The target is the ribonuclease toxin immunity protein CdiI from an unclassified Comamonas.

Target sequence: MDFPIVLCNDFFPAQAFFNSMKDRDFISTLEEFAKGIGRGFDDAVCEFPGELVSEDQPFKGVKFYLFEDEVVLSKLDFLRVLEEACLIYIARHPGDRIRIEELLGLIEVRNDIFNDTGGK

Starting antibody Fv, numbered sequentially along each chain: VH: EVQLVQSGAEVKKPGASVKVSCKASGYTLTINSIHWVRQAPGQGLEWMGRILNFGRDTNYAQKFQGRVTMTRDTSISTAYMELSRLRSDDTAVYYCARVILYYWGQGTLVTVSS VL: QSVLTQPPSVSEAPRQRVTISCSGSSSNFGDDDFHWYQQLPGKAPKLLIYYNDERDAGVSDRFSGSKSGTSASLAISGLQSEDEADYYCAATDYSADTYVFGGGTKLTVL

Modelled complex:
């Protein structure tokens, strides 16, 4: 497990997502997160509000699901878990630390990707 | 929302030092680099360096190596930039910034004159 | 030698389009991402475009960025008087572990 993150039981679909992620996919995943674009690893998927179709229930934050189970993390909870993953990655790849910090910062400042703004 | 609030303007004589503070408010992720950028009157932006939380604690532009010291006090979310052996061409507005320089402080005018 | 070169000034009439260039050396900036800042008179710089072509939230779609090789461009369409500012490109130099600004371009709307 490249990202052995442990979360509370209510956040298990998010834990499964990060636990399934590999080093080789980490930077590209952050780049997509900065655009409000989710990803899937095995059966664990994350989704941002801007990816909803008109029939879906809106949410604020980031949705994670694993089969029938789902959870929505607040922006703050999501950023804290993502920072933990960043620290794990940087410990193995210290040469990437500035790039990772820049990407995490861009995700942090994008309030719009955590809200349903009607795709605007 | 993150805000960066800097200390007030300073007037210094050549040979003195100046220490500018930058207090962050909002949220507190531990990956929180602070950059320092200055701008002399009528001139462009000049990156001075950054202070990092891990790996390397600081990284300075070569021009300022040996004259600049960047520190932080995480207990009060404040970063500091100290520039020593001031000369008249150090007269500038000094900014702190973070996140690909997305958040900027309001700037601190440092005037160095005899 | 990490240098980003911009024209010192550009000017254009209202409602027209202007392009501001930013050129880096091929050895240091071939894979780099470029950022663009607007600095209004008396204000701190403001990030407009990051990672070549991503607009910050709230930035008008009149602003667009692009990259070709080691060169980047900022285009502003439908020019308005409030667009008069200094514009800076920037990039991280990952080999030197530094951040690099272009020299800046003063835009005048005539």
């Amino acid at each position: 497990m490249d990202f052995p993150i442990v979360l509370c039981n209510d956040f298990f679909p998010a834990q499964a997502f990060f636990n399934s992620m590999k080093d080789r996919d980490f930077i590209s995943t952050l780049e997509e997160f900065a655009k409000g674009i989710g990803r899937g690893f095995d059966d664990a998927v994350c989704e941002f509000p801007g990816e909803l179709v008109s029939e879906d229930q809106p949410f604020k934050g980031v949705k994670f699901y694993l089969f029938e189970d789902e959870v929505v993390l607040s922006k703050l909870d999501f950023l804290r878990v993502l920072e933990e993953a960043c620290l794990i990655y940087i410990a193995r790849h210290p040469g990437d630390r500035i790039r990772i910090e820049e990407l995490l910062g861009l995700i942090e400042v994008r309030n719009d990707i955590f809200n349903d703004t009607g795709g605007k | 929302e993150v805000q960066l609030v800097q200390s007030g303007a300073e007037v210094k004589k050549p040979g003195a030092s100046v220490k500018v503070s930058c207090k962050a408010s909002g949220y507190t992720l531990t990956i929180n680099s602070i950059h320092w950028v200055r701008q002399a009157p009528g001139q462009g932006l000049e990156w001075m360096g950054r202070i990092l939380n891990f790996g390397r604690d600081t990284n300075y532009a070569q021009k300022f190596q040996g004259r600049v010291t960047m520190t932080r006090d995480t207990s009060i979310s404040t970063a500091y930039m100290e520039l020593s052996r001031l000369r008249s061409d150090d007269t500038a507005v000094y900014y702190c910034a973070r996140v690909i320089l997305y958040y900027w402080g309001q700037g601190t005018l440092v005037t160095v004159s005899s | 030698q990490s240098v980003l070169t911009q024209p010192p000034s550009v000017s254009e009439a209202p409602r027209q389009r202007v392009t501001i260039s930013c050129s880096g050396s091929s050895s240091n900036f071939g894979d780099d991402d470029f950022h663009w800042y607007q600095q209004l008179p008396g204000k701190a710089p403001k990030l407009l475009i990051y990672y070549n072509d991503e607009r910050d939230a709230g930035v008008s779609d009149r602003f667009s960025g692009s990259k070709s090789g080691t060169s980047a461009s900022l285009a502003i369409s439908g020019l308005q008087s409030e667009d008069e500012a200094d514009y800076y490109c920037a990039a991280t130099d990952y080999s030197a572990d530094t951040y690099v600004f272009g020299g800046g371009t003063k835009l005048t709307v005539l």

All structures and binding outcomes described here were predicted by computation rather than measured.

The first variant combined heavy-chain I31L, F54Y and V99A, and it outperformed the starting design in silico. L31, in CDR-H1, kept its backbone hydrogen bond to target E83 and its packing against L87 and L104, while trading E101 for the more hydrophobic I90. Y54, in CDR-H2, gave up I90 but gained a backbone hydrogen bond with R97. A99, in CDR-H3, lost valine's packing on G105 and V109, and heavy-chain N32 acquired a hydrogen bond to E108. No single mutation could be credited, and all were carried forward in the current lead.

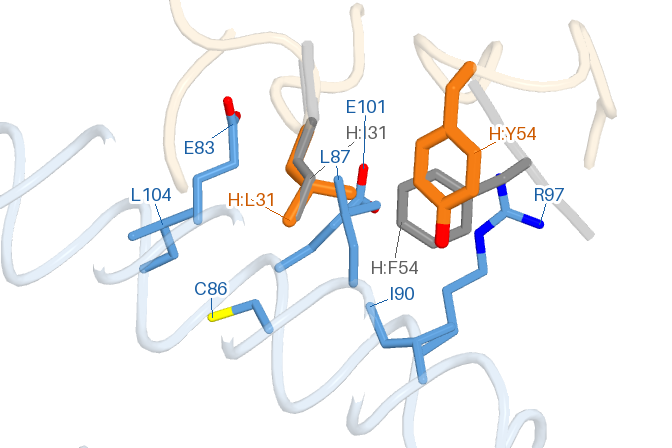
Heavy-chain I31L and F54Y near target E83, L87, I90 and R97, with old side chains gray, new ones orange and target residues blue. Throughout, dashed lines are the polar contacts of just the one model drawn; the text counts only contacts that most of the models share.

Heavy-chain Y27S and N32W, together with light-chain A57S, underperformed severely in silico. The variant could not be placed reliably on the target. Serine probably fell short of target L76, where Y27 had packed, and tryptophan replaced the small amide bonded to E108. A57 had made no stable contact.

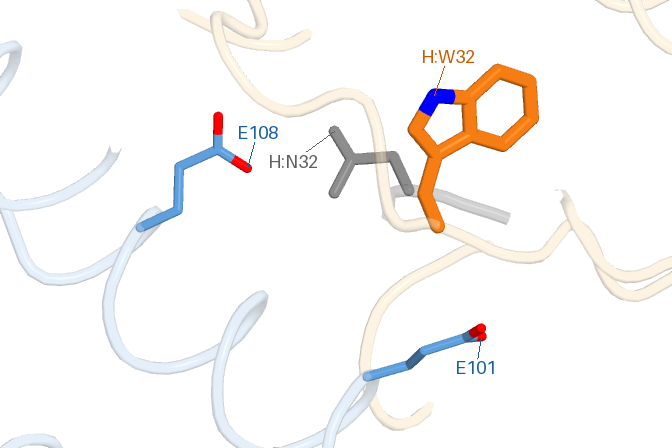
Heavy-chain N32W with target E101 and E108.

On its own, heavy-chain T30K outperformed the current lead in silico and replaced it. Lysine preserved the backbone hydrogen bond to target E83 and exchanged threonine's side-chain hydrogen bond for packing. A positive charge may suit this acidic neighbor, although no salt bridge appeared.

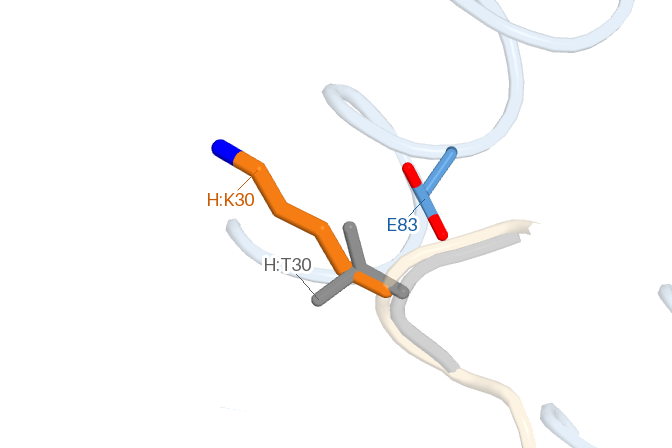
Heavy-chain T30K with target E83.

The next variant, heavy-chain L29R, L31N and Y54T, underperformed by a wide margin in silico. Its binding mode was uncertain. Both leucines had packed on target L104, and L31 also on C86, L87 and I90, so polar replacements probably suited this hydrophobic patch poorly. Y54 had only grazed R97.

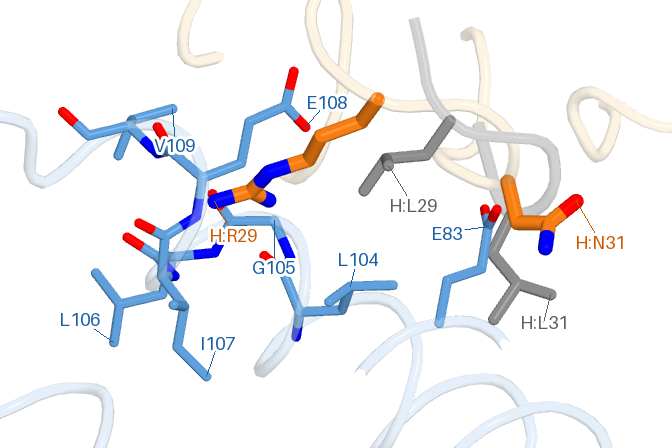
Heavy-chain L31N and L29R, overlaid on the earlier design's pose, near target E83, L104 and E108.

With heavy-chain L31R and L52H and light-chain Y50V, the design greatly underperformed in silico. No dependable complex emerged. Arginine would bring charge into the hydrophobic patch, histidine altered a residue resting on target R97, and valine could not reproduce the hydrogen bond from framework Y50 to R110.

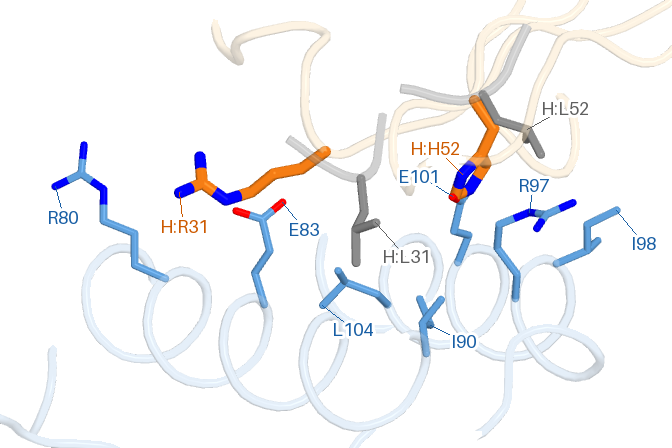
Heavy-chain L31R and L52H, overlaid on the earlier design's pose, near target E83, I90, R97 and L104.

Heavy-chain Y27T, S33R and Y102W plus light-chain D97S also underperformed heavily in silico, leaving the orientation unresolved. Y27 had lain across target L76, L79 and R80, a broad surface for threonine to cover. Arginine might have crowded E101, serine's hydrogen-bond partner, despite the complementary charge. Y102 and D97 had packed on V109 and I98, respectively.

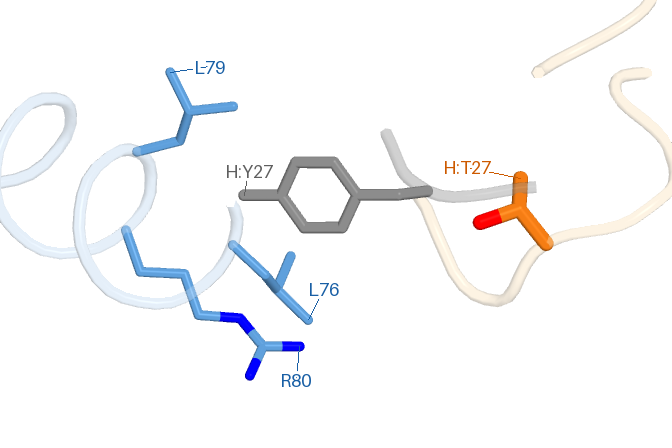
Heavy-chain Y27T, overlaid on the earlier design's pose, with target L76, L79 and R80.

A variant bearing heavy-chain Y27A, L31F and Y102F and light-chain T92R underperformed sharply in silico. Its placement was too doubtful to assign contacts. Alanine removed the ring at position 27, phenylalanine enlarged position 31, and arginine replaced the CDR-L3 threonine bonded to target E102. Y102F kept a ring for V109 and looked the mildest change.

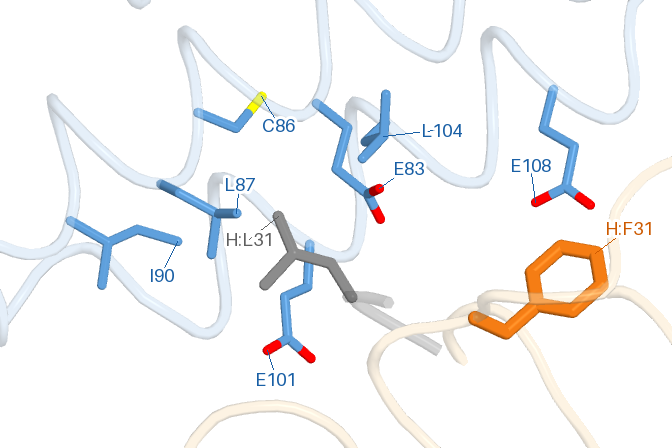
Heavy-chain L31F, overlaid on the earlier design's pose, near target C86, L87, I90 and L104.

The single mutation heavy-chain S33G underperformed the current lead in silico. Glycine hydrogen-bonded to target E101 through its backbone, but lacked serine's hydroxyl. That side-chain bond therefore seemed useful, although glycine may also have loosened CDR-H1.

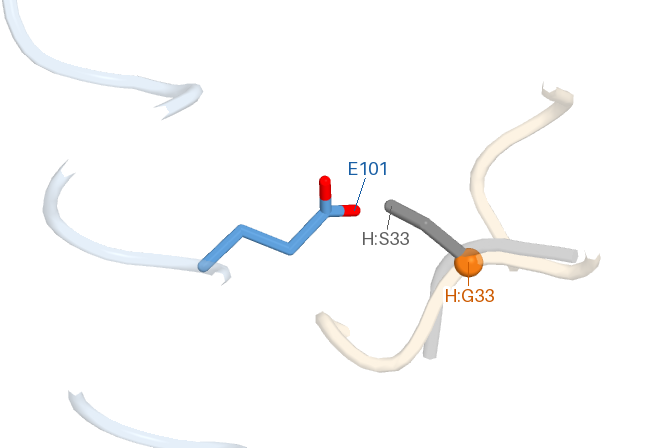
Heavy-chain S33G with target E101.

Tested alone, heavy-chain L31F underperformed drastically in silico. Phenylalanine retained leucine's contacts and additionally reached target I100. Elsewhere, heavy-chain R50 gained a salt bridge to E102, but both it and light-chain Y94 lost their packing on I98. The larger ring may have shifted the antibody, suggesting that fit mattered more here than added contact.

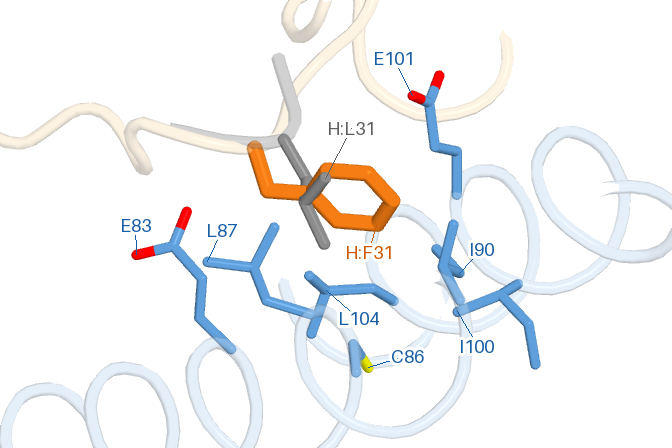
Heavy-chain L31F with target E83, C86, L87, I90, I100, E101 and L104.

Combining heavy-chain L29H, I100Y and Y102W gave a variant that underperformed badly in silico. The prediction settled on no trustworthy arrangement. L29 had packed on target E83 and L104, heavy-chain I100 on E102 and L106, and Y102 on V109. Bulkier rings may have prevented close approach to these helices.

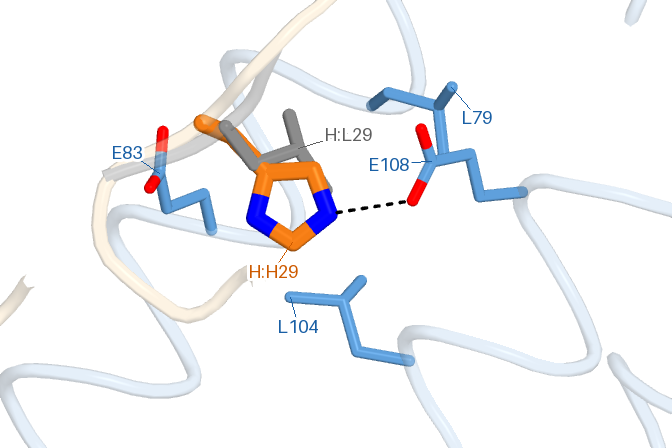
Heavy-chain L29H with target L79, E83, L104 and E108.

Heavy-chain R50N, D57Y and Y102D with light-chain D97N underperformed substantially in silico. The docking was again unreliable. Tyrosine could not keep the salt bridge from D57, in CDR-H2, to target R97, and aspartate put a charge where Y102 had met hydrophobic V109. R50 and D97 had both packed on I98.

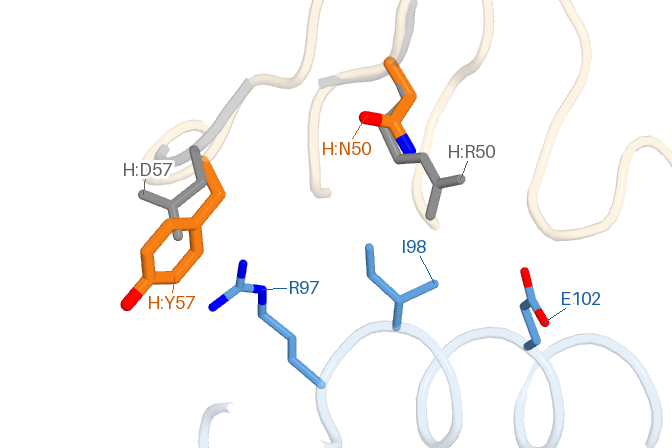
Heavy-chain R50N and D57Y, overlaid on the earlier design's pose, with target R97, I98 and E102.

In silico, heavy-chain K30T, L31G and D57E plus light-chain D97N underperformed by far. The modelled complex was uncertain. Threonine reversed the earlier gain beside target E83, while glycine left no side chain to fill the hydrophobic patch. D57E and D97N were more conservative changes, beside R97 and I98, respectively.

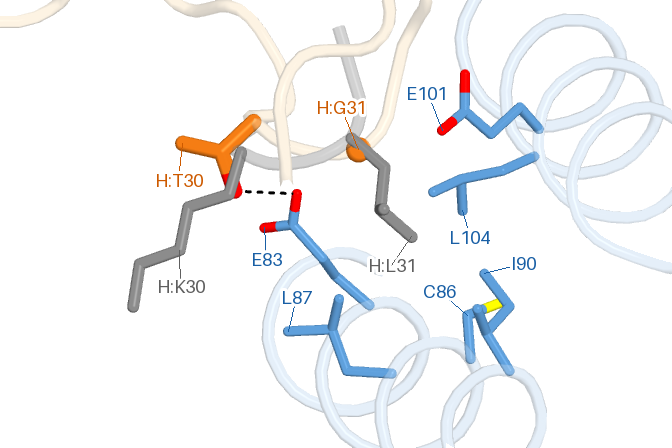
Heavy-chain L31G and K30T near target E83, L87, I90 and L104.

Light-chain F29V, G30E, D56L and D97G together outperformed the current lead in silico and were carried forward. L56, in CDR-L2, packed on target R110, where aspartate had made no lasting contact, plausibly using the arginine's aliphatic stem. Positions 29 and 30 remained without stable contacts, and G97 only brushed I98. Light-chain Y50 switched its hydrogen bond from R110 to E102, and Y51 bonded to the L103 backbone. Heavy-chain I100 gained packing on G105, while R50 left I98. The benefit could not be traced to one mutation.

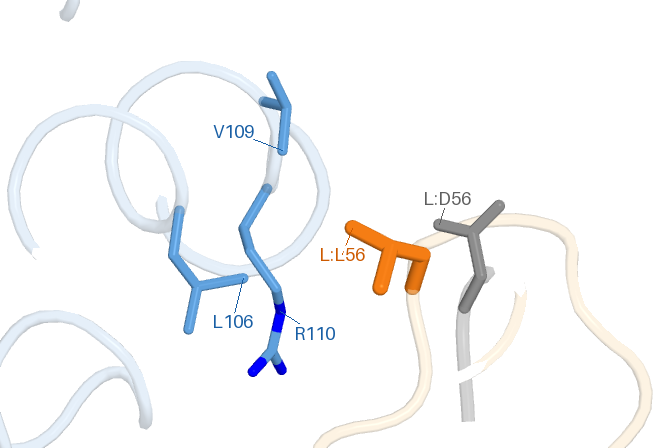
Light-chain D56L with target L106, V109 and R110.

Heavy-chain L29Y, Y54F and I100V with light-chain Y99H underperformed the current lead in silico. Y29 reached target L79 but lost L104, the shorter V100 lost V109, and H99 dropped a faint contact with E102. The light chain also lost the Y51 bond to L103 and the E54 salt bridge to R110, while Y50 exchanged E102 for R110 and the A34 backbone. F54 gained packing and a backbone hydrogen bond at R97, apparently too little to compensate.

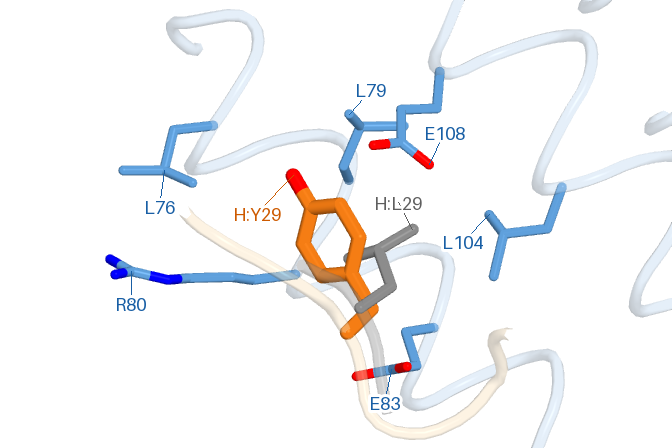
Heavy-chain L29Y near target L79, E83, L104 and E108.

The best design overall carried heavy-chain T30K, I31L, F54Y and V99A and light-chain F29V, G30E, D56L and D97G. It far outperformed the starting design in silico, with a moderately confident predicted interface.

Final sequence: VH: EVQLVQSGAEVKKPGASVKVSCKASGYTLKLNSIHWVRQAPGQGLEWMGRILNYGRDTNYAQKFQGRVTMTRDTSISTAYMELSRLRSDDTAVYYCARAILYYWGQGTLVTVSS VL: QSVLTQPPSVSEAPRQRVTISCSGSSSNVEDDDFHWYQQLPGKAPKLLIYYNDERLAGVSDRFSGSKSGTSASLAISGLQSEDEADYYCAATDYSAGTYVFGGGTKLTVL

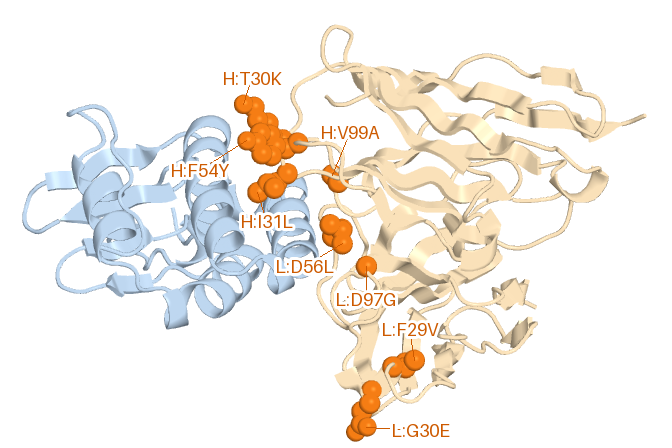
The final complex, with the target pale blue, the binder pale orange and side chains that differ from the start as orange spheres.

Overall, the predictions favored aliphatic side chains of matched size against this target's helices, surrounded by polar partners for its charged residues. The clearest preferences lay in CDR-H1: lysine over threonine at heavy-chain 30 beside target E83, leucine over phenylalanine at 31 against C86, L87, I90 and L104, and serine over glycine at 33 for E101.

Less directly, the predictions supported heavy-chain L29 on L104, I100 on L106 and V109, and tyrosines at 27 and 102 on L76 and V109. Polar support came from heavy-chain N32 at E108 and D57 at R97, and from light-chain Y50, T92 and Y94 around E102, with L56 covering R110. The predictions disfavored variants with polar residues or glycine at heavy-chain 31, small residues at 27, or bulkier rings at 29, 100 and 102, although these mutations were tested only in combinations.